# Side-chain swaps at a nanobody interface with an eL8-family domain

The target is the ribosomal protein eL8/eL30/eS12/Gadd45 domain-containing protein from Nitrososphaerota.

Target sequence: MTSLKPFEKTLKNIRKTGKVAYGFKQSLSSSNQSKLIICSSTVTTENITLLEEKCKQNSIPFITTDQNSIGLSKILGLNYRISVFSIIDADESDLNLILSKL

Starting nanobody, numbered sequentially rather than by an antibody scheme: QVQLQESGGGLVQAGGSLRLSCAASGSSLAFYNMGWYRQAPGKLRELVAAIYLYGGTEYADSVKGRFTISRDNAKNTVYLQMNSLKAEDTAVYYCNARAVLGSRIYEYWGQGTQVTVSS

Folding the sequences together gives this model.
Amino acid sequence: MTSLKPFEKTLKNIRKTGKVAYGFKQSLSSSNQSKLIICSSTVTTENITLLEEKCKQNSIPFITTDQNSIGLSKILGLNYRISVFSIIDADESDLNLILSKL
Amino acid sequence: QVQLQESGGGLVQAGGSLRLSCAASGSSLAFYNMGWYRQAPGKLRELVAAIYLYGGTEYADSVKGRFTISRDNAKNTVYLQMNSLKAEDTAVYYCNARAVLGSRIYEYWGQGTQVTVSS
Repeated sequence: MTSLKPFEKTLKNIRKTGKVAYGFKQSLSSSNQSKLIICSSTVTTENITLLEEKCKQNSIPFITTDQNSIGLSKILGLNYRISVFSIIDADESDLNLILSKL
Repeated sequence: QVQLQESGGGLVQAGGSLRLSCAASGSSLAFYNMGWYRQAPGKLRELVAAIYLYGGTEYADSVKGRFTISRDNAKNTVYLQMNSLKAEDTAVYYCNARAVLGSRIYEYWGQGTQVTVSS
């Protein structure tokens, strides 16, 4: 389980300027197009397993965070809950910052 | 499972150059952040250079302008070009591969290759 608080500024920038998707269903169906998928602690073990398997098959970086859906939404600066955050495209320096510090 | 094999180390005089290679087997390096680390006797292992999955590089301040990391995904190999070598660069150099795949952190190290810079 990874804390996202160190990456809050970077993740907000990615949400505002990048190509992203929200929610389990959308993230699962578009996983092969994603550069990083972040899964909140609210997601059931069954759904985490499904998403993890897809990410592994497609060599997509996948992390689970200790933030629940409320916490993930606050990190991203959203006014509504989300359980899964998918980054489809983003600035390379932002992605590298996150992936190098995990 | 990834196996990393370093080569290219040796004895070189100060001001000289060496090129280290890190060949990988067992998986494609295209999915990994790659790095070179070094450890001198009695010192902690330190990052020398990194090349990231989605591009971009990072260097320790002590090697900026002198060392260049690169990768060749077709050859599944990462390189460290070391120019203007100094006695302080003497160390064992290690190749590192690190990825987060399916919520797991995979990290692999090579065996190390000795670089010795004589004055």

Every structure and outcome here is a model's prediction, and none comes from an experiment.

## CDR2 and CDR3

Step 1 alters the binder with Y52->L and R98->M. Y52 rests against target N96 and S100, while R98 hydrogen-bonds to the backbone of target L102. The predicted grip loosens, so the starting design remains the reference, meaning the best design so far. The variant has no reliable pose. Either lost interaction could be responsible, since the swaps arrive together.

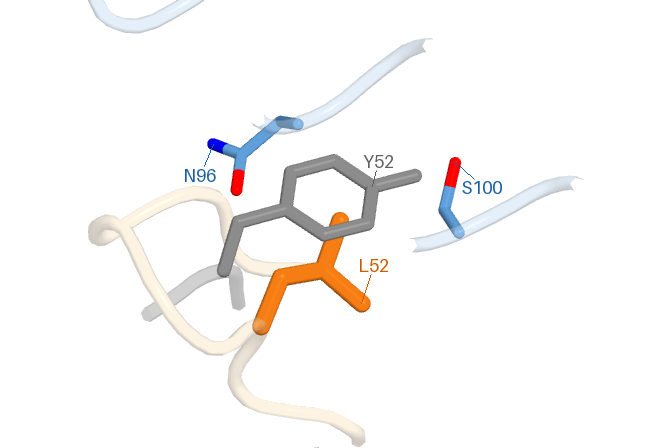
Y52->L near target N96 and S100, with the old side chain gray, the new one orange and target residues blue. The close-ups each come from a single predicted structure, whose polar contacts are dashed; a bond that most other predictions lack is treated as absent in the text.

Step 2 pairs Y52->L with G55->R, at a glycine whose backbone hydrogen-bonds to target N96. When these enter the reference, predicted binding declines. Again no clear pose emerges. The shared leucine swap is a suspect, but a bulky arginine could also disturb the CDR2 turn.

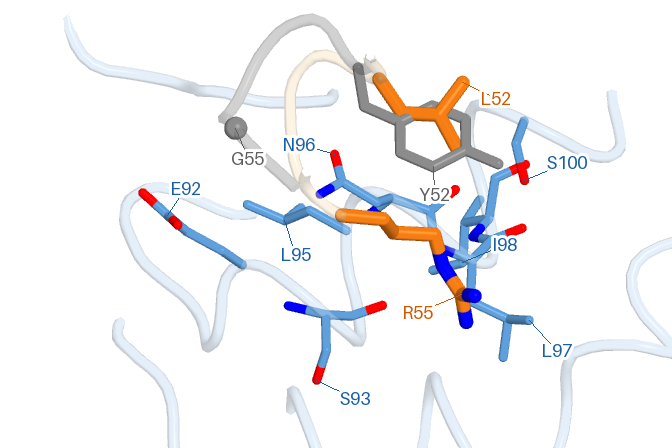
Y52->L and G55->R, overlaid on the earlier pose near target E92, N96 and S100.

Step 3 tries R104->G in CDR3, where the arginine has no consistent target contact. We'd expect weaker binding than the reference's. The pose becomes uncertain, and the contacts don't explain why. Glycine may simply make the loop too flexible.

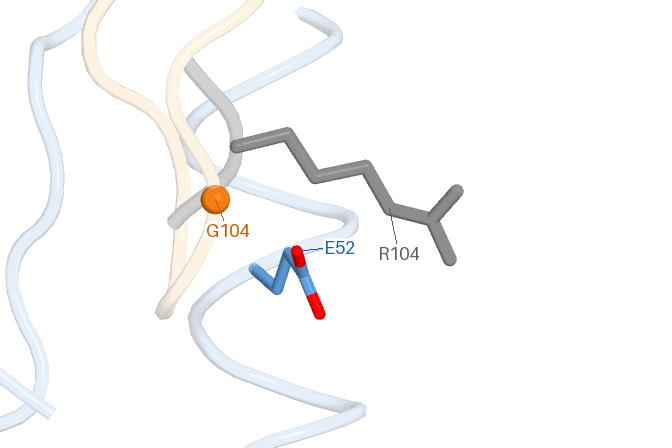
R104->G, shown with target E52.

Step 4 combines Y54->I with R98->N. Y54 lies against target K35, L95 and L99 and hydrogen-bonds to the K35 backbone, while R98 bonds to the backbone of target L102. So here's the deal: this variant is predicted to bind worse. It finds no settled placement. Isoleucine lacks tyrosine's ring and hydroxyl, and asparagine lacks arginine's reach, so both are plausible causes.

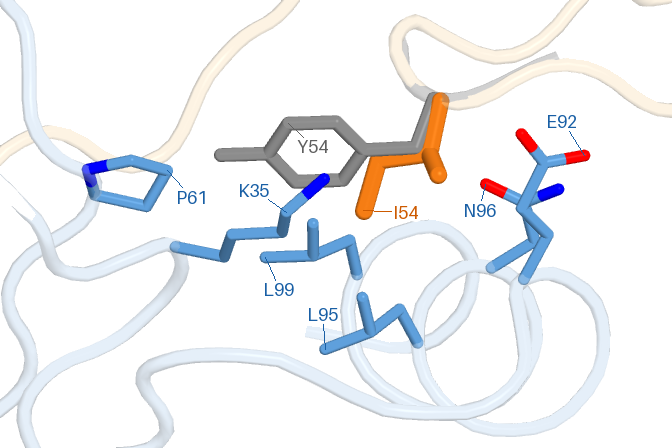
Y54->I, overlaid on the earlier pose near target K35, L95 and L99.

Step 5 alters the binder with L101->N, at a leucine that only grazes target I60. The modelled grip loosens, and no dependable pose remains. So faint a contact hardly explains the loss, though a short polar side chain may support this loop less well.

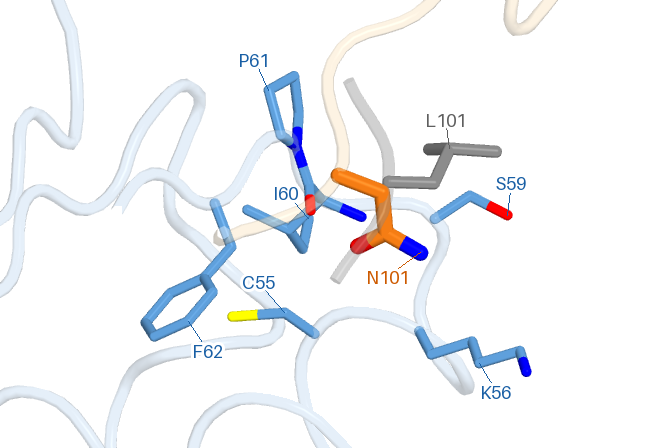
L101->N, overlaid on the earlier pose near target K56, I60 and F62.

## Along the target's C-terminal helix

Step 6 makes S28->T and N33->L in CDR1. S28 has no regular partner, and N33 just brushes target L99 and S100. With both introduced, predicted binding improves, and this variant becomes the reference. L33 now sits against target S100, while T28 only skims target S59. Leucine's fuller packing on the helix looks the likelier explanation, but neither swap is tested alone.

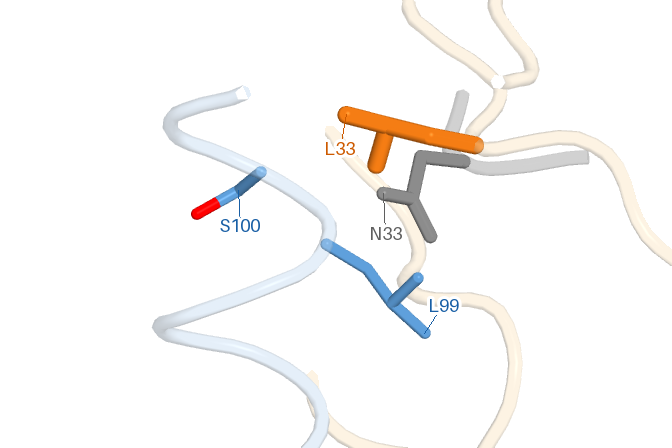
N33->L beside target L99 and S100.

Step 7 tests Y54->L. In the new reference, the tyrosine retains its contacts with target K35, L95 and L99, and its own backbone bonds to target N96. We'd expect binding to be far weaker than the reference's. No reliable pose is found, which suggests that hydrophobicity alone cannot replace a flat ring tipped with a hydrogen-bond donor.

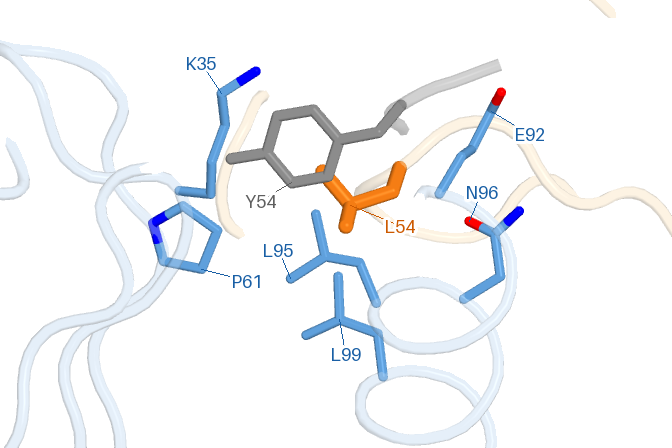
Y54->L among target K35, L95, N96 and L99.

Step 8 replaces the same tyrosine, and its link to the target K35 backbone, through Y54->Q. Here the prediction is that it binds much worse. The placement is again unresolved. Glutamine can donate a hydrogen bond, but probably lacks the reach, rigidity and packing surface this site needs.

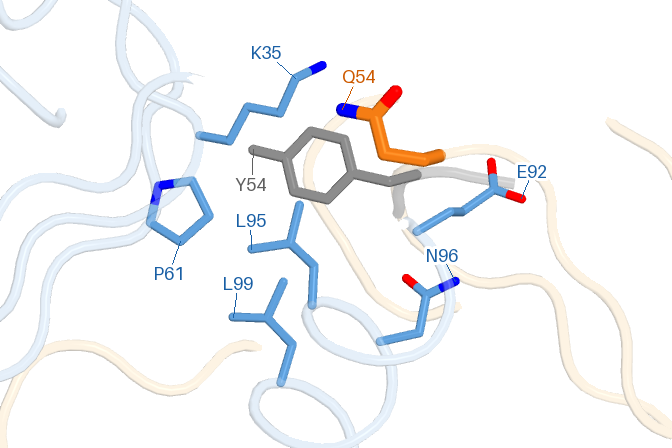
Y54->Q, overlaid on the earlier pose near target K35, L95 and L99.

## CDR3 beside the target strand

Step 9 alters the binder with G102->L. This glycine pairs backbone to backbone with target F62 and T64. The computed grip loosens sharply, leaving no trustworthy pose. Such pairing brings the chains very close, so a side chain may be in the way, or the loop may need backbone angles that favor glycine.

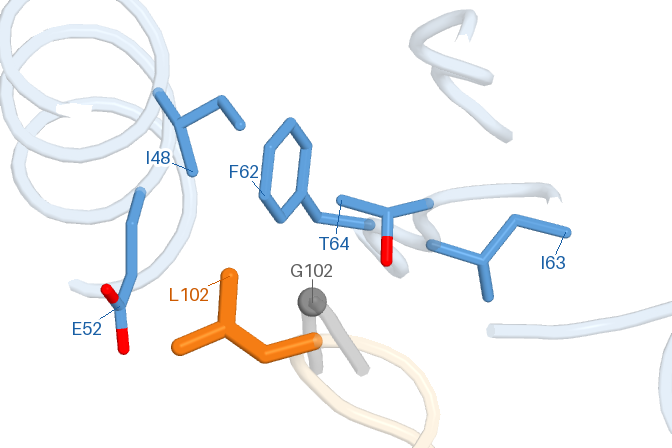
G102->L near target E52, F62, I63 and T64.

Step 10 makes L101->E, where the leucine now leans on target E52, K56 and F62. When it enters the reference, predicted binding holds about steady, and the swap is not kept. E101 packs against target E52 and K56, forming a salt bridge with the lysine but sitting near the glutamate's like charge. Attraction and repulsion may roughly cancel.

The rest of the interface also trades contacts. Binder T28 gains hydrogen bonds to target K56 and S59, and binder L29 meets K56, while binder F31 and R98 lose their partners.

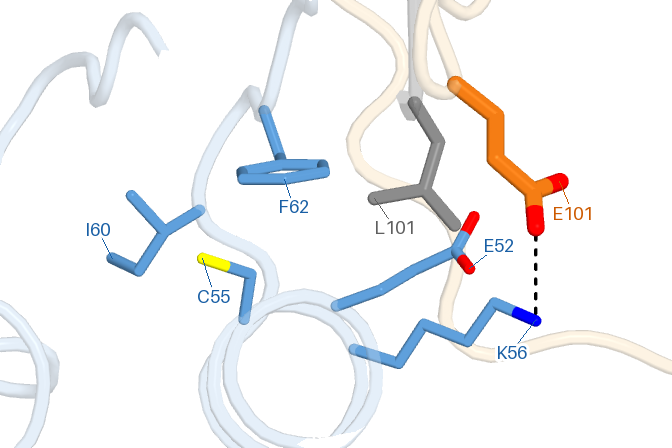
L101->E beside target E52, K56 and F62.

## The CDR1 and CDR2 surface

Step 11 tries Y32->H, at a CDR1 tyrosine with no lasting target contact. We'd expect far stronger binding than the reference's, and the swap is carried forward. H32 nestles against target L99 and L102, probably because its smaller ring fits where tyrosine's does not.

Nearby, binder A30 takes over from F31 against target S59, and binder T28 hydrogen-bonds to target K56 and S59. Binder Y52 leaves target N96, and binder R98 loses its bond to target L102, so those contacts appear dispensable.

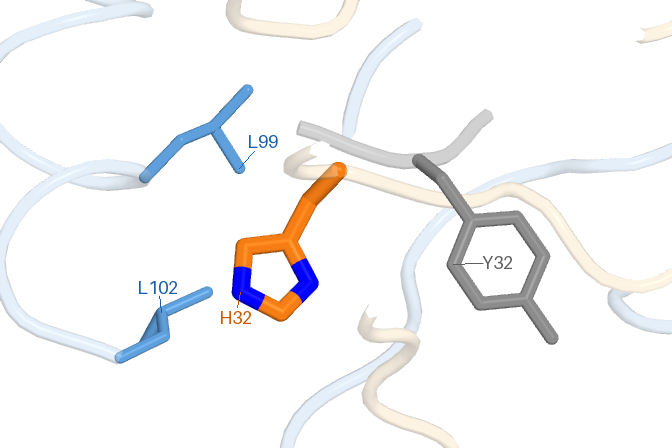
Y32->H beside target L99 and L102.

Step 12 makes Y52->N, with the tyrosine now resting on target L99 and S100. So here's the deal: it is predicted to bind better, and it becomes the reference. N52 still touches target L99 and adds a hydrogen bond to target N96. A compact amide seems to suit this partly polar helix surface better than a large ring.

Binder H32 also gains packing with target P61 and a bond to the target L102 backbone. Binder L29 settles against target K56, while binder T28 gives up its hydrogen bonds and A30 leaves target I60.

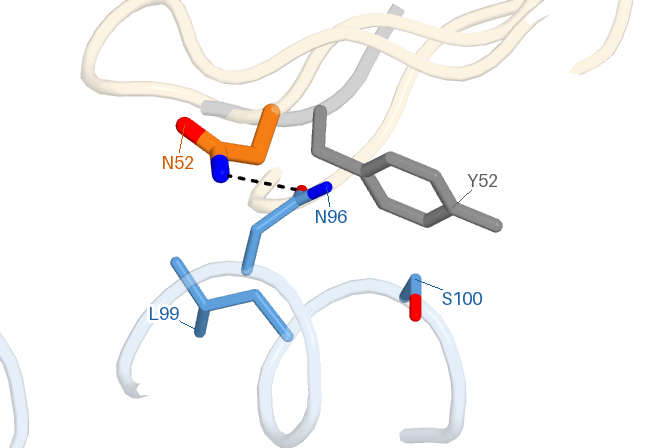
Y52->N beside target N96, L99 and S100.

Step 13 alters the binder with L29->I, at the leucine lying against target K56. The predicted grip loosens greatly, and no firm pose survives. The side chains are the same size, so shape is the likely issue: isoleucine branches next to the backbone and may distort CDR1.

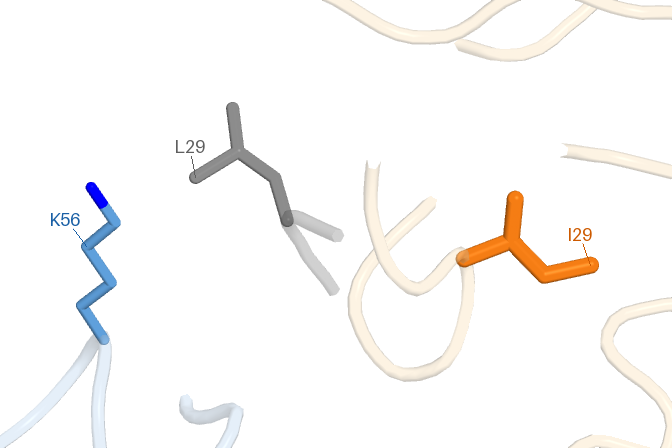
L29->I, overlaid on the earlier pose beside target K56.

Step 14 makes G55->D, at a glycine now in glancing contact with target E92. When it is introduced, modelled binding declines steeply. D55 touches E92 just as lightly, so the contacts alone don't account for this. Charge repulsion may contribute, but a turn that needs glycine would also fit the earlier arginine result.

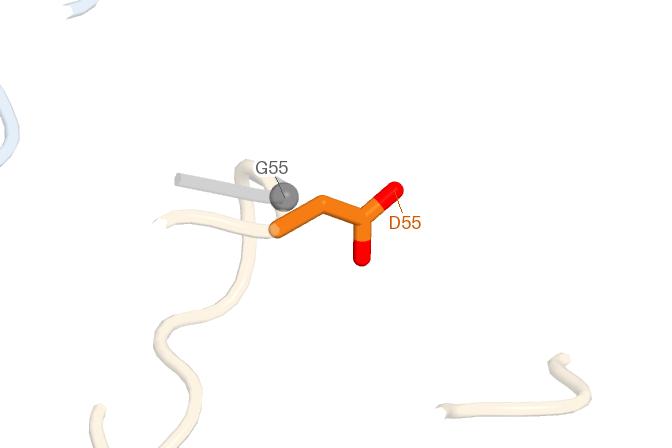
G55->D, with no target residue near enough to draw.

Step 15 tries Y54->T. The tyrosine still bonds to the target K35 backbone and lies against K35 and L99. We'd expect binding to fall far below the reference's. The variant cannot be placed reliably, and threonine's hydroxyl presumably sits too near the main chain to stand in for tyrosine's.

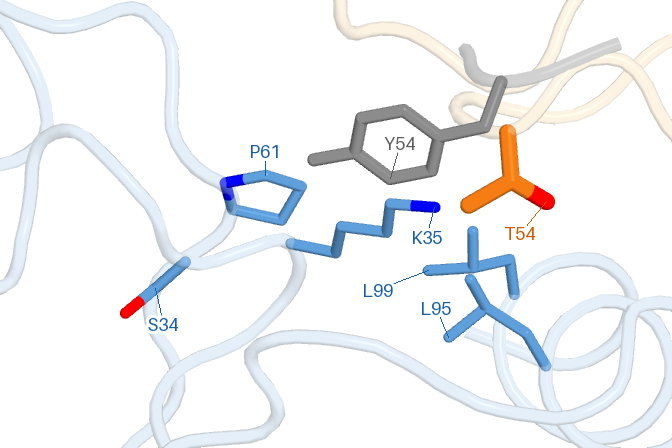
Y54->T, overlaid on the earlier pose near target K35, P61 and L99.

## Binder Y54 and the CDR3 tip

Step 16 combines Y54->Q with L101->F. Y54 engages target K35 and L99, and L101 now rests on target E52. The upshot is that it is predicted to bind much worse. There is no convincing pose. The glutamine swap was costly by itself earlier, so this says little about phenylalanine.

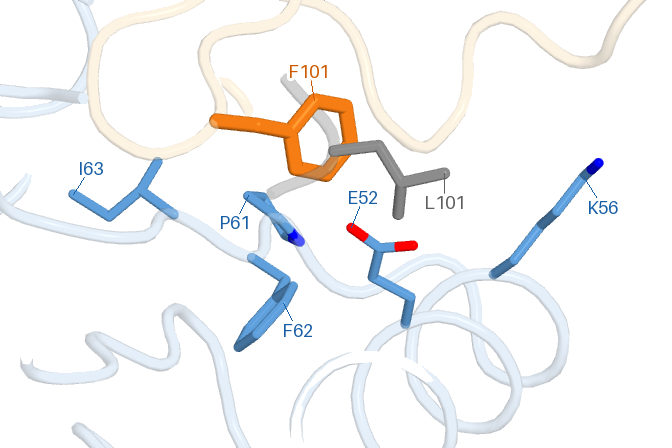
L101->F, overlaid on the earlier pose near target E52, K56 and F62.

Step 17 alters the same binder positions with Y54->S and L101->R, replacing the partners of target K35, L99 and E52. The computed grip is much looser, and the pose is undefined. Arginine might in principle pair with target E52, but any benefit is probably swamped by losing the tyrosine.

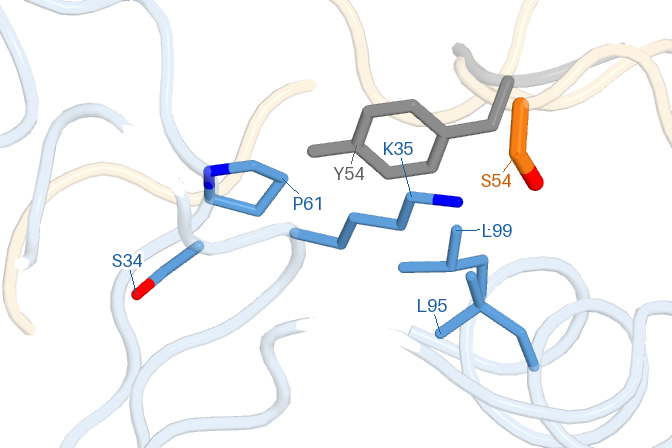
Y54->S, overlaid on the earlier pose near target K35, P61 and L99.

Step 18 pairs L101->Y with G102->Q. The leucine contacts target E52, and the glycine bonds to the backbones of target F62 and T64. When both enter the reference, predicted binding drops sharply. Y101 only brushes target E52 and K56, while Q102 packs and hydrogen-bonds with that E52 instead of the strand.

Binder S103 exchanges its hydrogen bond to target T64 for packing, and binder I105 reaches target L102. Binder L29 and H32 lose target K56 and P61, respectively. Lost strand pairing is a likely cause, consistent with step 9, although the tyrosine may share the blame.

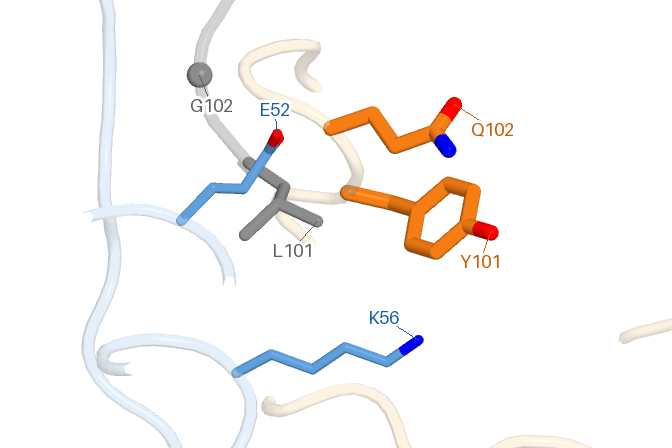
L101->Y and G102->Q near target E52 and K56, with the old binder overlaid on the new pose.

## What this target wants from a binder

The best design comes from step 12. It carries S28->T, Y32->H, N33->L and Y52->N, has a confidently modelled interface, and is predicted to bind far better than the start.

Final sequence: QVQLQESGGGLVQAGGSLRLSCAASGSTLAFHLMGWYRQAPGKLRELVAAINLYGGTEYADSVKGRFTISRDNAKNTVYLQMNSLKAEDTAVYYCNARAVLGSRIYEYWGQGTQVTVSS

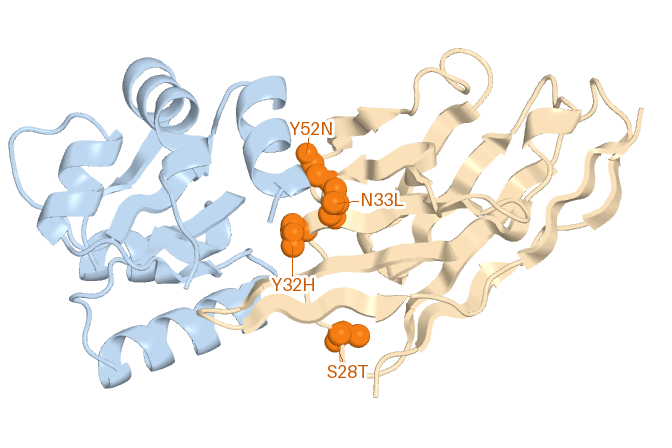
The final complex, with the target pale blue, the binder pale orange and side chains that differ from the start as orange spheres.

Around the target's C-terminal helix, the predictions favor moderately sized side chains that both pack and hydrogen-bond. Binder H32 fits against target P61, L99 and L102, and binder N52 bonds to target N96. Binder L33 adds packing at target S100, though its benefit is never separated from that of T28. Binder position 54 favors tyrosine, whose ring and hydroxyl span target L99 and the K35 backbone.

Along the target strand, the predictions favor glycine at binder position 102, pairing with target F62 and T64. Binder S103 extends that bonding, and the nonpolar L53 and V100 cover target P61 and I63. Binder L101 and R104 meet target E52, the arginine through a salt bridge in the final model. Position 101 tolerates glutamate, but without a predicted gain.

The predictions argue against aliphatic or smaller polar replacements for binder Y54, side chains at G55 or G102, isoleucine at 29, asparagine at 101 and glycine at 104. Several of these positions hardly touch the target when tested, so a sparse contact is no guarantee that a residue is free to change.